# Mutating a minibinder against a Flavobacterium alpha/beta hydrolase

The target is an alpha/beta hydrolase, or possibly one domain of it, from an unclassified Flavobacterium.

Target sequence: MTILYLHGLESKLSPQKKLILEQYGTIIAPDLDYKENPNMIETLYNEYKTQNIDIIIGSSMGGFTGFYLSKLMQTKTLIFNPALPYRTSILQNIPAIDKEHGQLLQIVIGNQDDIIKASDNIAFIMKSLPFNANFRLHLIIELGHGIPLNIFKNEVNLFFNNPS

Starting minibinder sequence: DLARTLRQLVRMAQQFLDNKRKTFTVYINANADGSSSSSSSSSSDDDDDDDSSDDEDDDSLTYLFKNIRRLIRALRRMLRRLRRR

All structures and binding effects described here are computational predictions, not experimental measurements.

## Trial 1: Q8I/F24Y

Following Q8I/F24Y in the binder, the complex is predicted to be much less stable. Q8, in the binder's first helix, lies against target S119, I122 and A123; isoleucine keeps only I122 and A123. In a binder loop, F24 touches target F135 and L137, whereas tyrosine touches only F135. Binder M12 also shifts from target I122 and I125 toward L137, and binder A32 leaves target E142.

A branched residue in the helix or a hydroxyl on a hydrophobic surface could each disturb the fit, but their effects cannot be separated. The starting design remains the parent sequence, the best so far and the basis for the next trial.

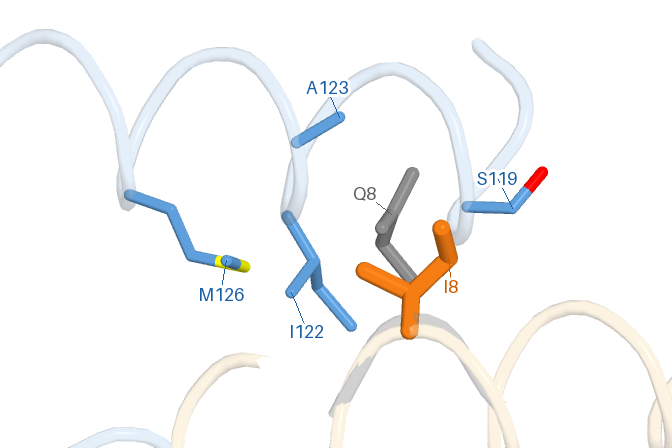
Q8I beside target S119, I122, A123 and M126, with the old side chain in gray, the new one in orange and target residues in blue. These views use one predicted model apiece and draw its polar contacts as dashes; the text goes by what most predictions agree on, which may be fewer bonds.

## Trial 2: M12E/R21P

If M12E/R21P is tested, it should come out far behind the parent sequence. In the parent, helical M12 rests on target I122, I125 and M126, and loop residue R21 hydrogen-bonds to the target backbone at F131 and A133. The variant has no reliably modelled pose, so its contacts are unknown. Glutamate would bring a charge to a hydrophobic patch, while proline would restrict the loop and cannot donate hydrogen bonds. Neither mutation is kept.

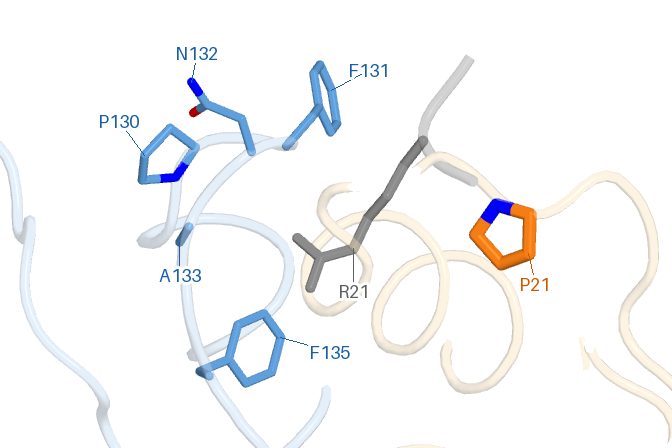
R21P near target F131, N132 and A133, with the variant laid onto the parent's pose.

## Trial 3: L2I/G34A

Here L2I/G34A is examined. Predicted binding is greatly diminished by it. L2, at the start of the binder's helix, contacts target I141, while loop residue G34 only grazes target N150, I151 and N154. The variant cannot be placed with confidence. Isoleucine branches closer to the backbone than leucine, and alanine allows fewer backbone conformations than glycine, so either modest change might impose strain. The parent sequence stays.

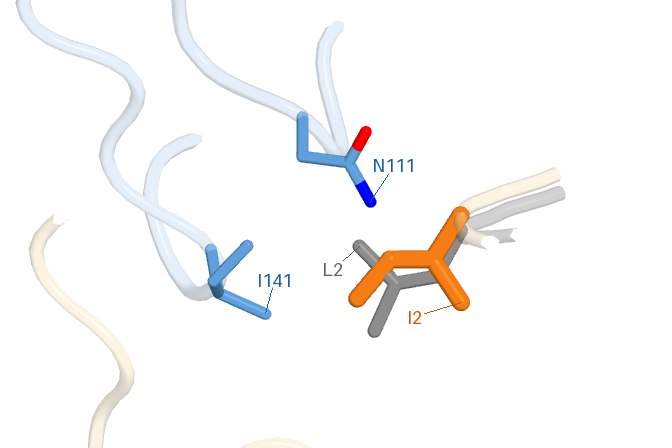
L2I beside target N111 and I141.

## Trial 4: V26I

After V26I, the binder is expected to show a large loss in affinity relative to the parent sequence. V26, in the binder's strand, makes only slight contact with target L137. The longer isoleucine settles against L137, and binder I28 gains contact with target L139, but binder M12 loses target I125. The extra methyl group may crowd the space between the binder's strand and helix. Added hydrophobic contact does not guarantee a better design, and valine is retained.

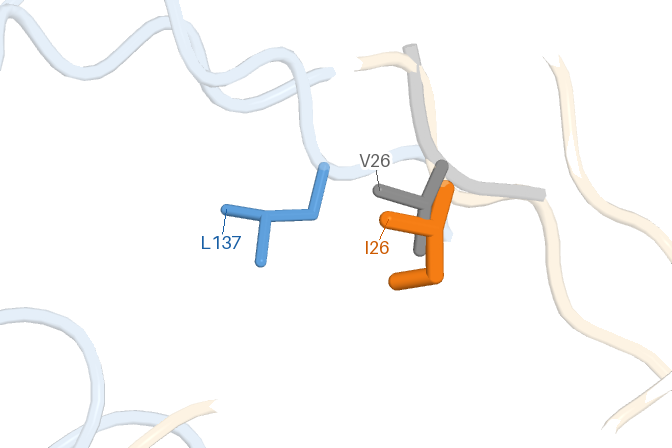
V26I beside target L137.

## Trial 5: Q15S

Following Q15S, the complex is predicted to be more stable. Q15, in the binder's helix, leans on target F131, which the short serine scarcely reaches. Binder A32 also loses its contact with target E142. These losses do not explain the gain, although a long polar side chain may be costly to hold against an aromatic ring. Q15S becomes part of the parent sequence.

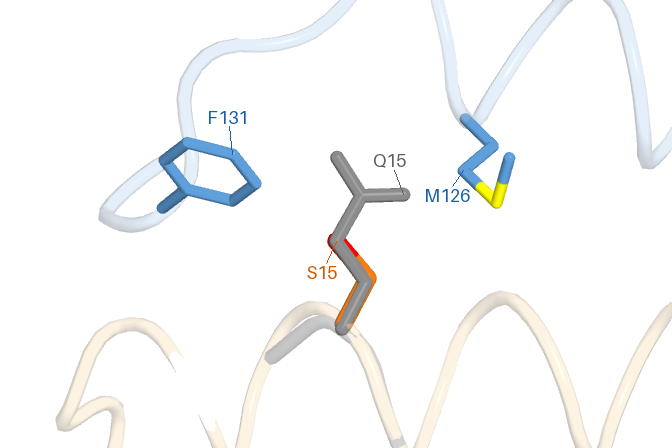
Q15S beside target M126 and F131.

## Trial 6: R21A/F24I

If R21A/F24I is tested, it should come out about level with the parent sequence. Alanine gives up R21's hydrogen bonds to the backbone of target F131 and A133 and rests against F131 instead. Isoleucine at binder position 24 keeps target F135 but loses L137. Meanwhile, binder M12 gains target L137, and binder S15 gains target M126.

The new contacts may offset the lost ones. Evidently the arginine's hydrogen bonds are dispensable in this combination, so their loss alone is unlikely to explain trial 2. With no clear gain, the pair is not carried forward.

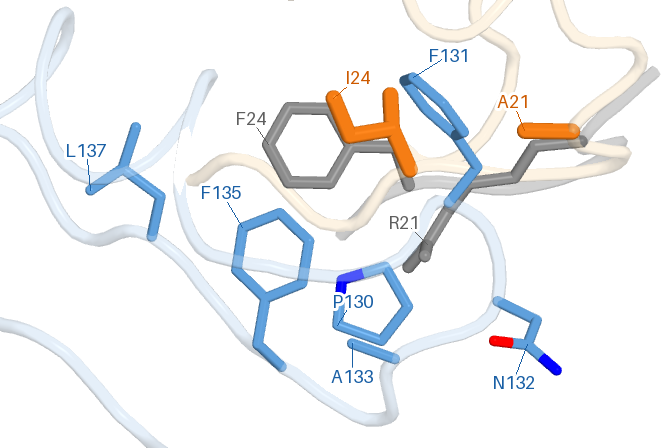
R21A/F24I beside target F131, A133, F135 and L137.

## Trial 7: N19H/F24I

Here N19H/F24I is examined. Predicted binding falls sharply. In the parent, N19 in the binder's helix touches target F131, and F24 spans target F135 and L137. No dependable pose emerges for the variant. Because F24I is tolerated alongside R21A, suspicion falls on the bulkier histidine next to F131, although F24I might instead need R21A to compensate for it. Both mutations are dropped.

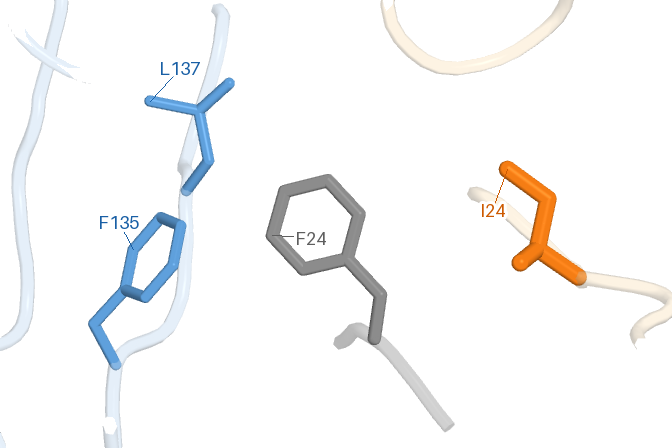
F24I near target F135 and L137, with the variant laid onto the parent's pose.

## Trial 8: T23G/Y27F

After T23G/Y27F, the binder is expected to have much lower affinity than the parent sequence. Loop residue T23 has no stable contact with the target, but glycine there forms a backbone hydrogen bond with target F135, as does binder T25. In the strand, phenylalanine preserves Y27's backbone bonds to target L137 and L139 and its contact with H138.

Elsewhere, binder F16 loses target F131 and binder F24 loses target L137, which binder M12 now touches. A more flexible loop may be extending the backbone pairing at the expense of aromatic packing. The parent sequence is unchanged.

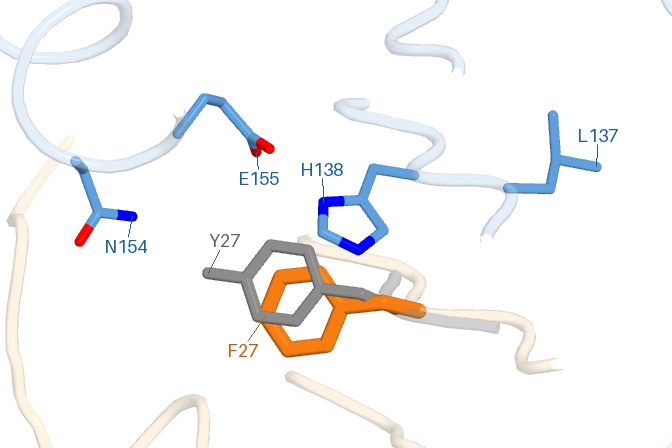
Y27F beside target L137, H138, N154 and E155.

## Trial 9: L2N/T5I

Following L2N/T5I, the modelled complex is far less stable. In the parent's helix, L2 covers target I141, while T5 hydrogen-bonds to target N111 and lies against both N111 and L139. The variant's position on the target is uncertain. Asparagine is a poor chemical match for I141, and isoleucine lacks the hydroxyl that lets threonine serve a partly polar site. Either mismatch could be responsible, and neither mutation is adopted.

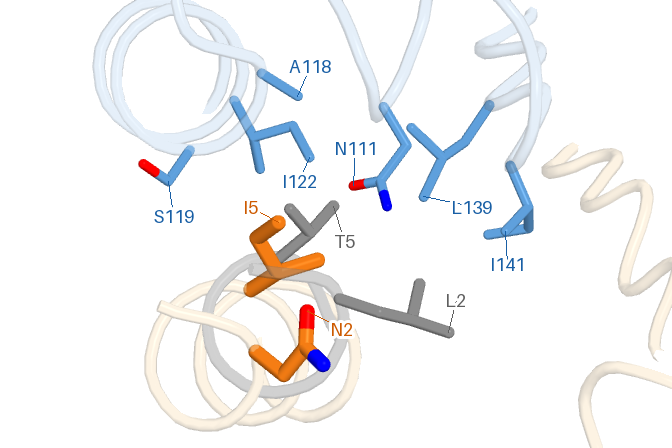
L2N/T5I beside target N111, L139 and I141.

## Trial 10: V26A/I28M

If V26A/I28M is tested, it should fall well behind the parent sequence. Both positions lie in the binder's strand, where V26 brushes target L137 and I28 contacts target L139. The variant yields no trustworthy pose. Valine and isoleucine favor strand conformations, so replacing both may weaken the strand that pairs with the target. Together with V26I, this hints at a narrow size preference at position 26, though V26A is not isolated. The parent sequence is retained.

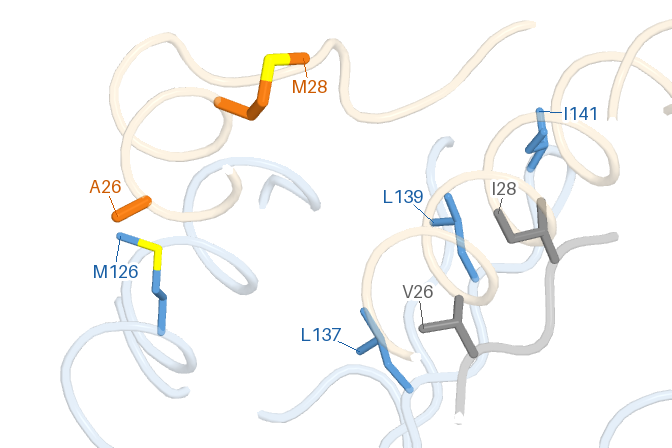
V26A/I28M near target L137, L139 and I141, with the variant laid onto the parent's pose.

## Trial 11: Q8M/R11L

Here Q8M/R11L is examined. Predicted binding is enhanced by it. Methionine at helix position 8 keeps target I122 and A123 and gives up S119. One turn along, leucine makes only glancing contact with target M126, as R11 did.

Q8I shows the same contacts in trial 1, so losing S119 does not distinguish the two outcomes. Flexible, unbranched methionine may suit this nonpolar surface better, and both new residues favor helices, but neither can be credited alone. Q8M/R11L joins Q15S in the parent sequence.

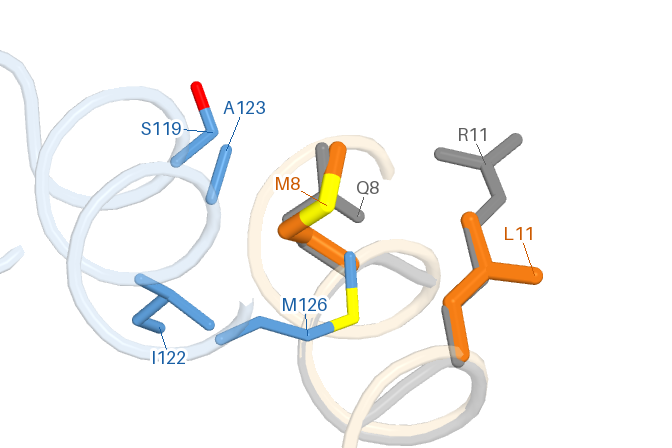
Q8M/R11L beside target S119, I122, A123 and M126.

## Trial 12: T25V

After T25V, the binder is expected to show about the same affinity as the parent sequence. At this loop position, just before the strand, both residues lie against target R136 and form a backbone hydrogen bond with target L137. Valine is close to threonine in shape, so the hydroxyl appears to contribute little. T25 stays.

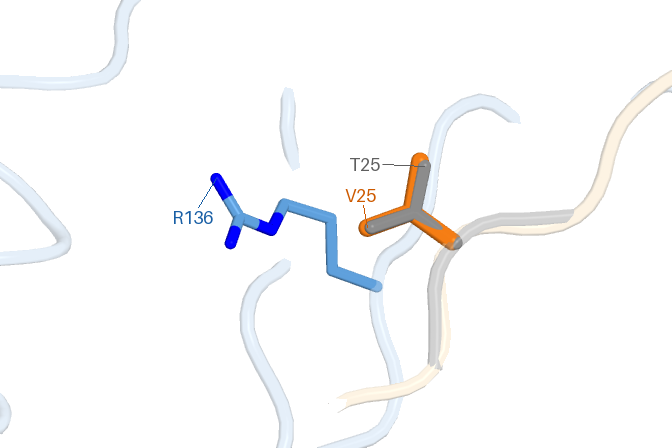
T25V beside target R136.

## Trial 13: M12Y

Following M12Y, the complex is predicted to be much less stable. Binder M12 fits against target I122 and M126. Tyrosine keeps M126 but leaves I122 for A123 and K127, while binder R21 gains contact with target F131. The rigid ring seems unable to occupy methionine's place and lies elsewhere along the target helix. Methionine is retained.

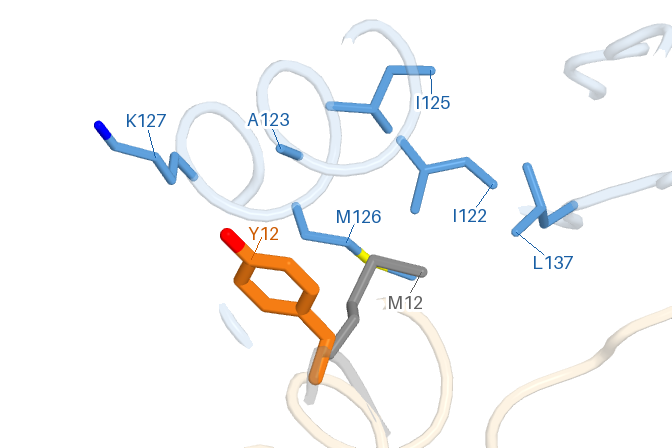
M12Y beside target I122, A123, M126 and K127.

## Trial 14: T23G/Y27F

If T23G/Y27F is tested on the current parent sequence, it should come out far behind. As in trial 8, binder G23 and T25 gain backbone bonds to target F135, and binder F24 loses target L137. F27 keeps the backbone pairing and target H138, but lacks the contact Y27 now makes with target L158. Binder T25 also loses target R136, while binder R21 gains target F131. Extra backbone bonds again appear not to make up for lost side-chain packing, and the pair is set aside.

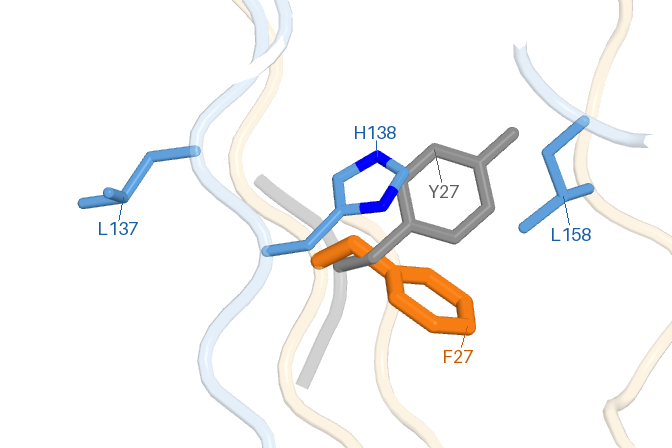
Y27F beside target L137, H138 and L158.

## Trial 15: Y27F/N29I

Here Y27F/N29I is examined. Predicted binding is essentially unaffected by it. F27 keeps Y27's backbone bonds to target L137 and L139 and its contacts with H138 and L158. Further along the binder's strand, I29 reproduces N29's backbone bonds to target L139 and I141 and its contact with I140.

Since the pairing uses backbone atoms, it can survive side-chain changes. The tolerance of Y27F here points to T23G as the likelier cause of the losses in trials 8 and 14, though glycine is never tested alone. The parent sequence stands.

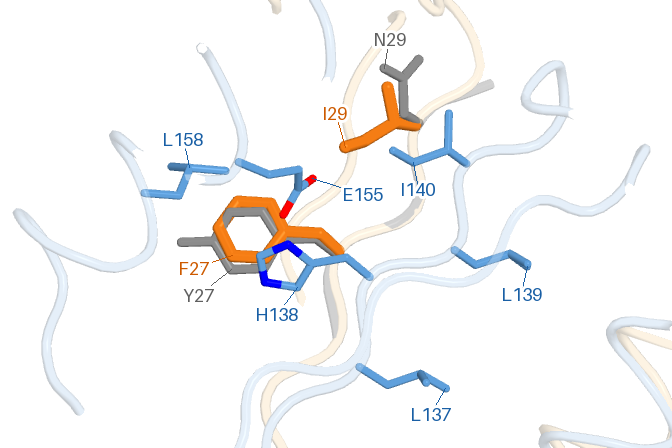
Y27F/N29I beside target H138, L139, I140 and L158.

## The resulting design

The best design carries Q8M/R11L/Q15S. It has a confidently modelled interface and is predicted to bind better than the starting design.

Final sequence: DLARTLRMLVLMAQSFLDNKRKTFTVYINANADGSSSSSSSSSSDDDDDDDSSDDEDDDSLTYLFKNIRRLIRALRRMLRRLRRR

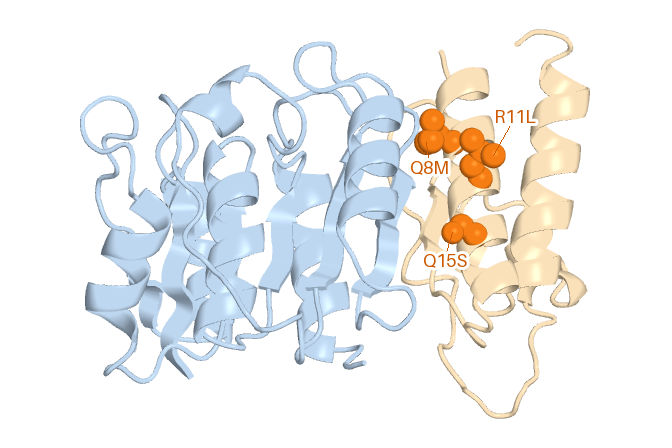
The whole final complex, with the target in pale blue, the binder in pale orange and the side chains changed by Q8M/R11L/Q15S as orange spheres.

## What this target wants from a binder

The predictions favor a binder whose T25, Y27 and N29 pair through their backbones with target L137, L139 and I141. Valine at 25 is tolerated, as is phenylalanine at 27 with isoleucine at 29. The intervening V26 and I28 are best left as they are.

Along the binder's helix, the models favor flexible hydrophobic side chains against target I122, A123 and M126: methionine at 12, and methionine at 8 together with leucine at 11. Serine is preferred to glutamine at 15. Binder F16 and F24 cover the target's F131, F135 and L137 patch, with N19 beside F131. Near the start of the helix, L2 meets target I141, while R4 and T5 hydrogen-bond to target S119 and N111.

The clearest mutations to avoid are V26I and M12Y, each predicted to weaken binding greatly on its own. A charge at 12, proline at 21, histidine at 19, glycine at 23, tyrosine at 24 and changes at 2 or 5 also warrant caution, although they appear only in pairs. Overall, the predictions favor side chains that fit the existing packing over those that simply add bulk or hydrogen bonds.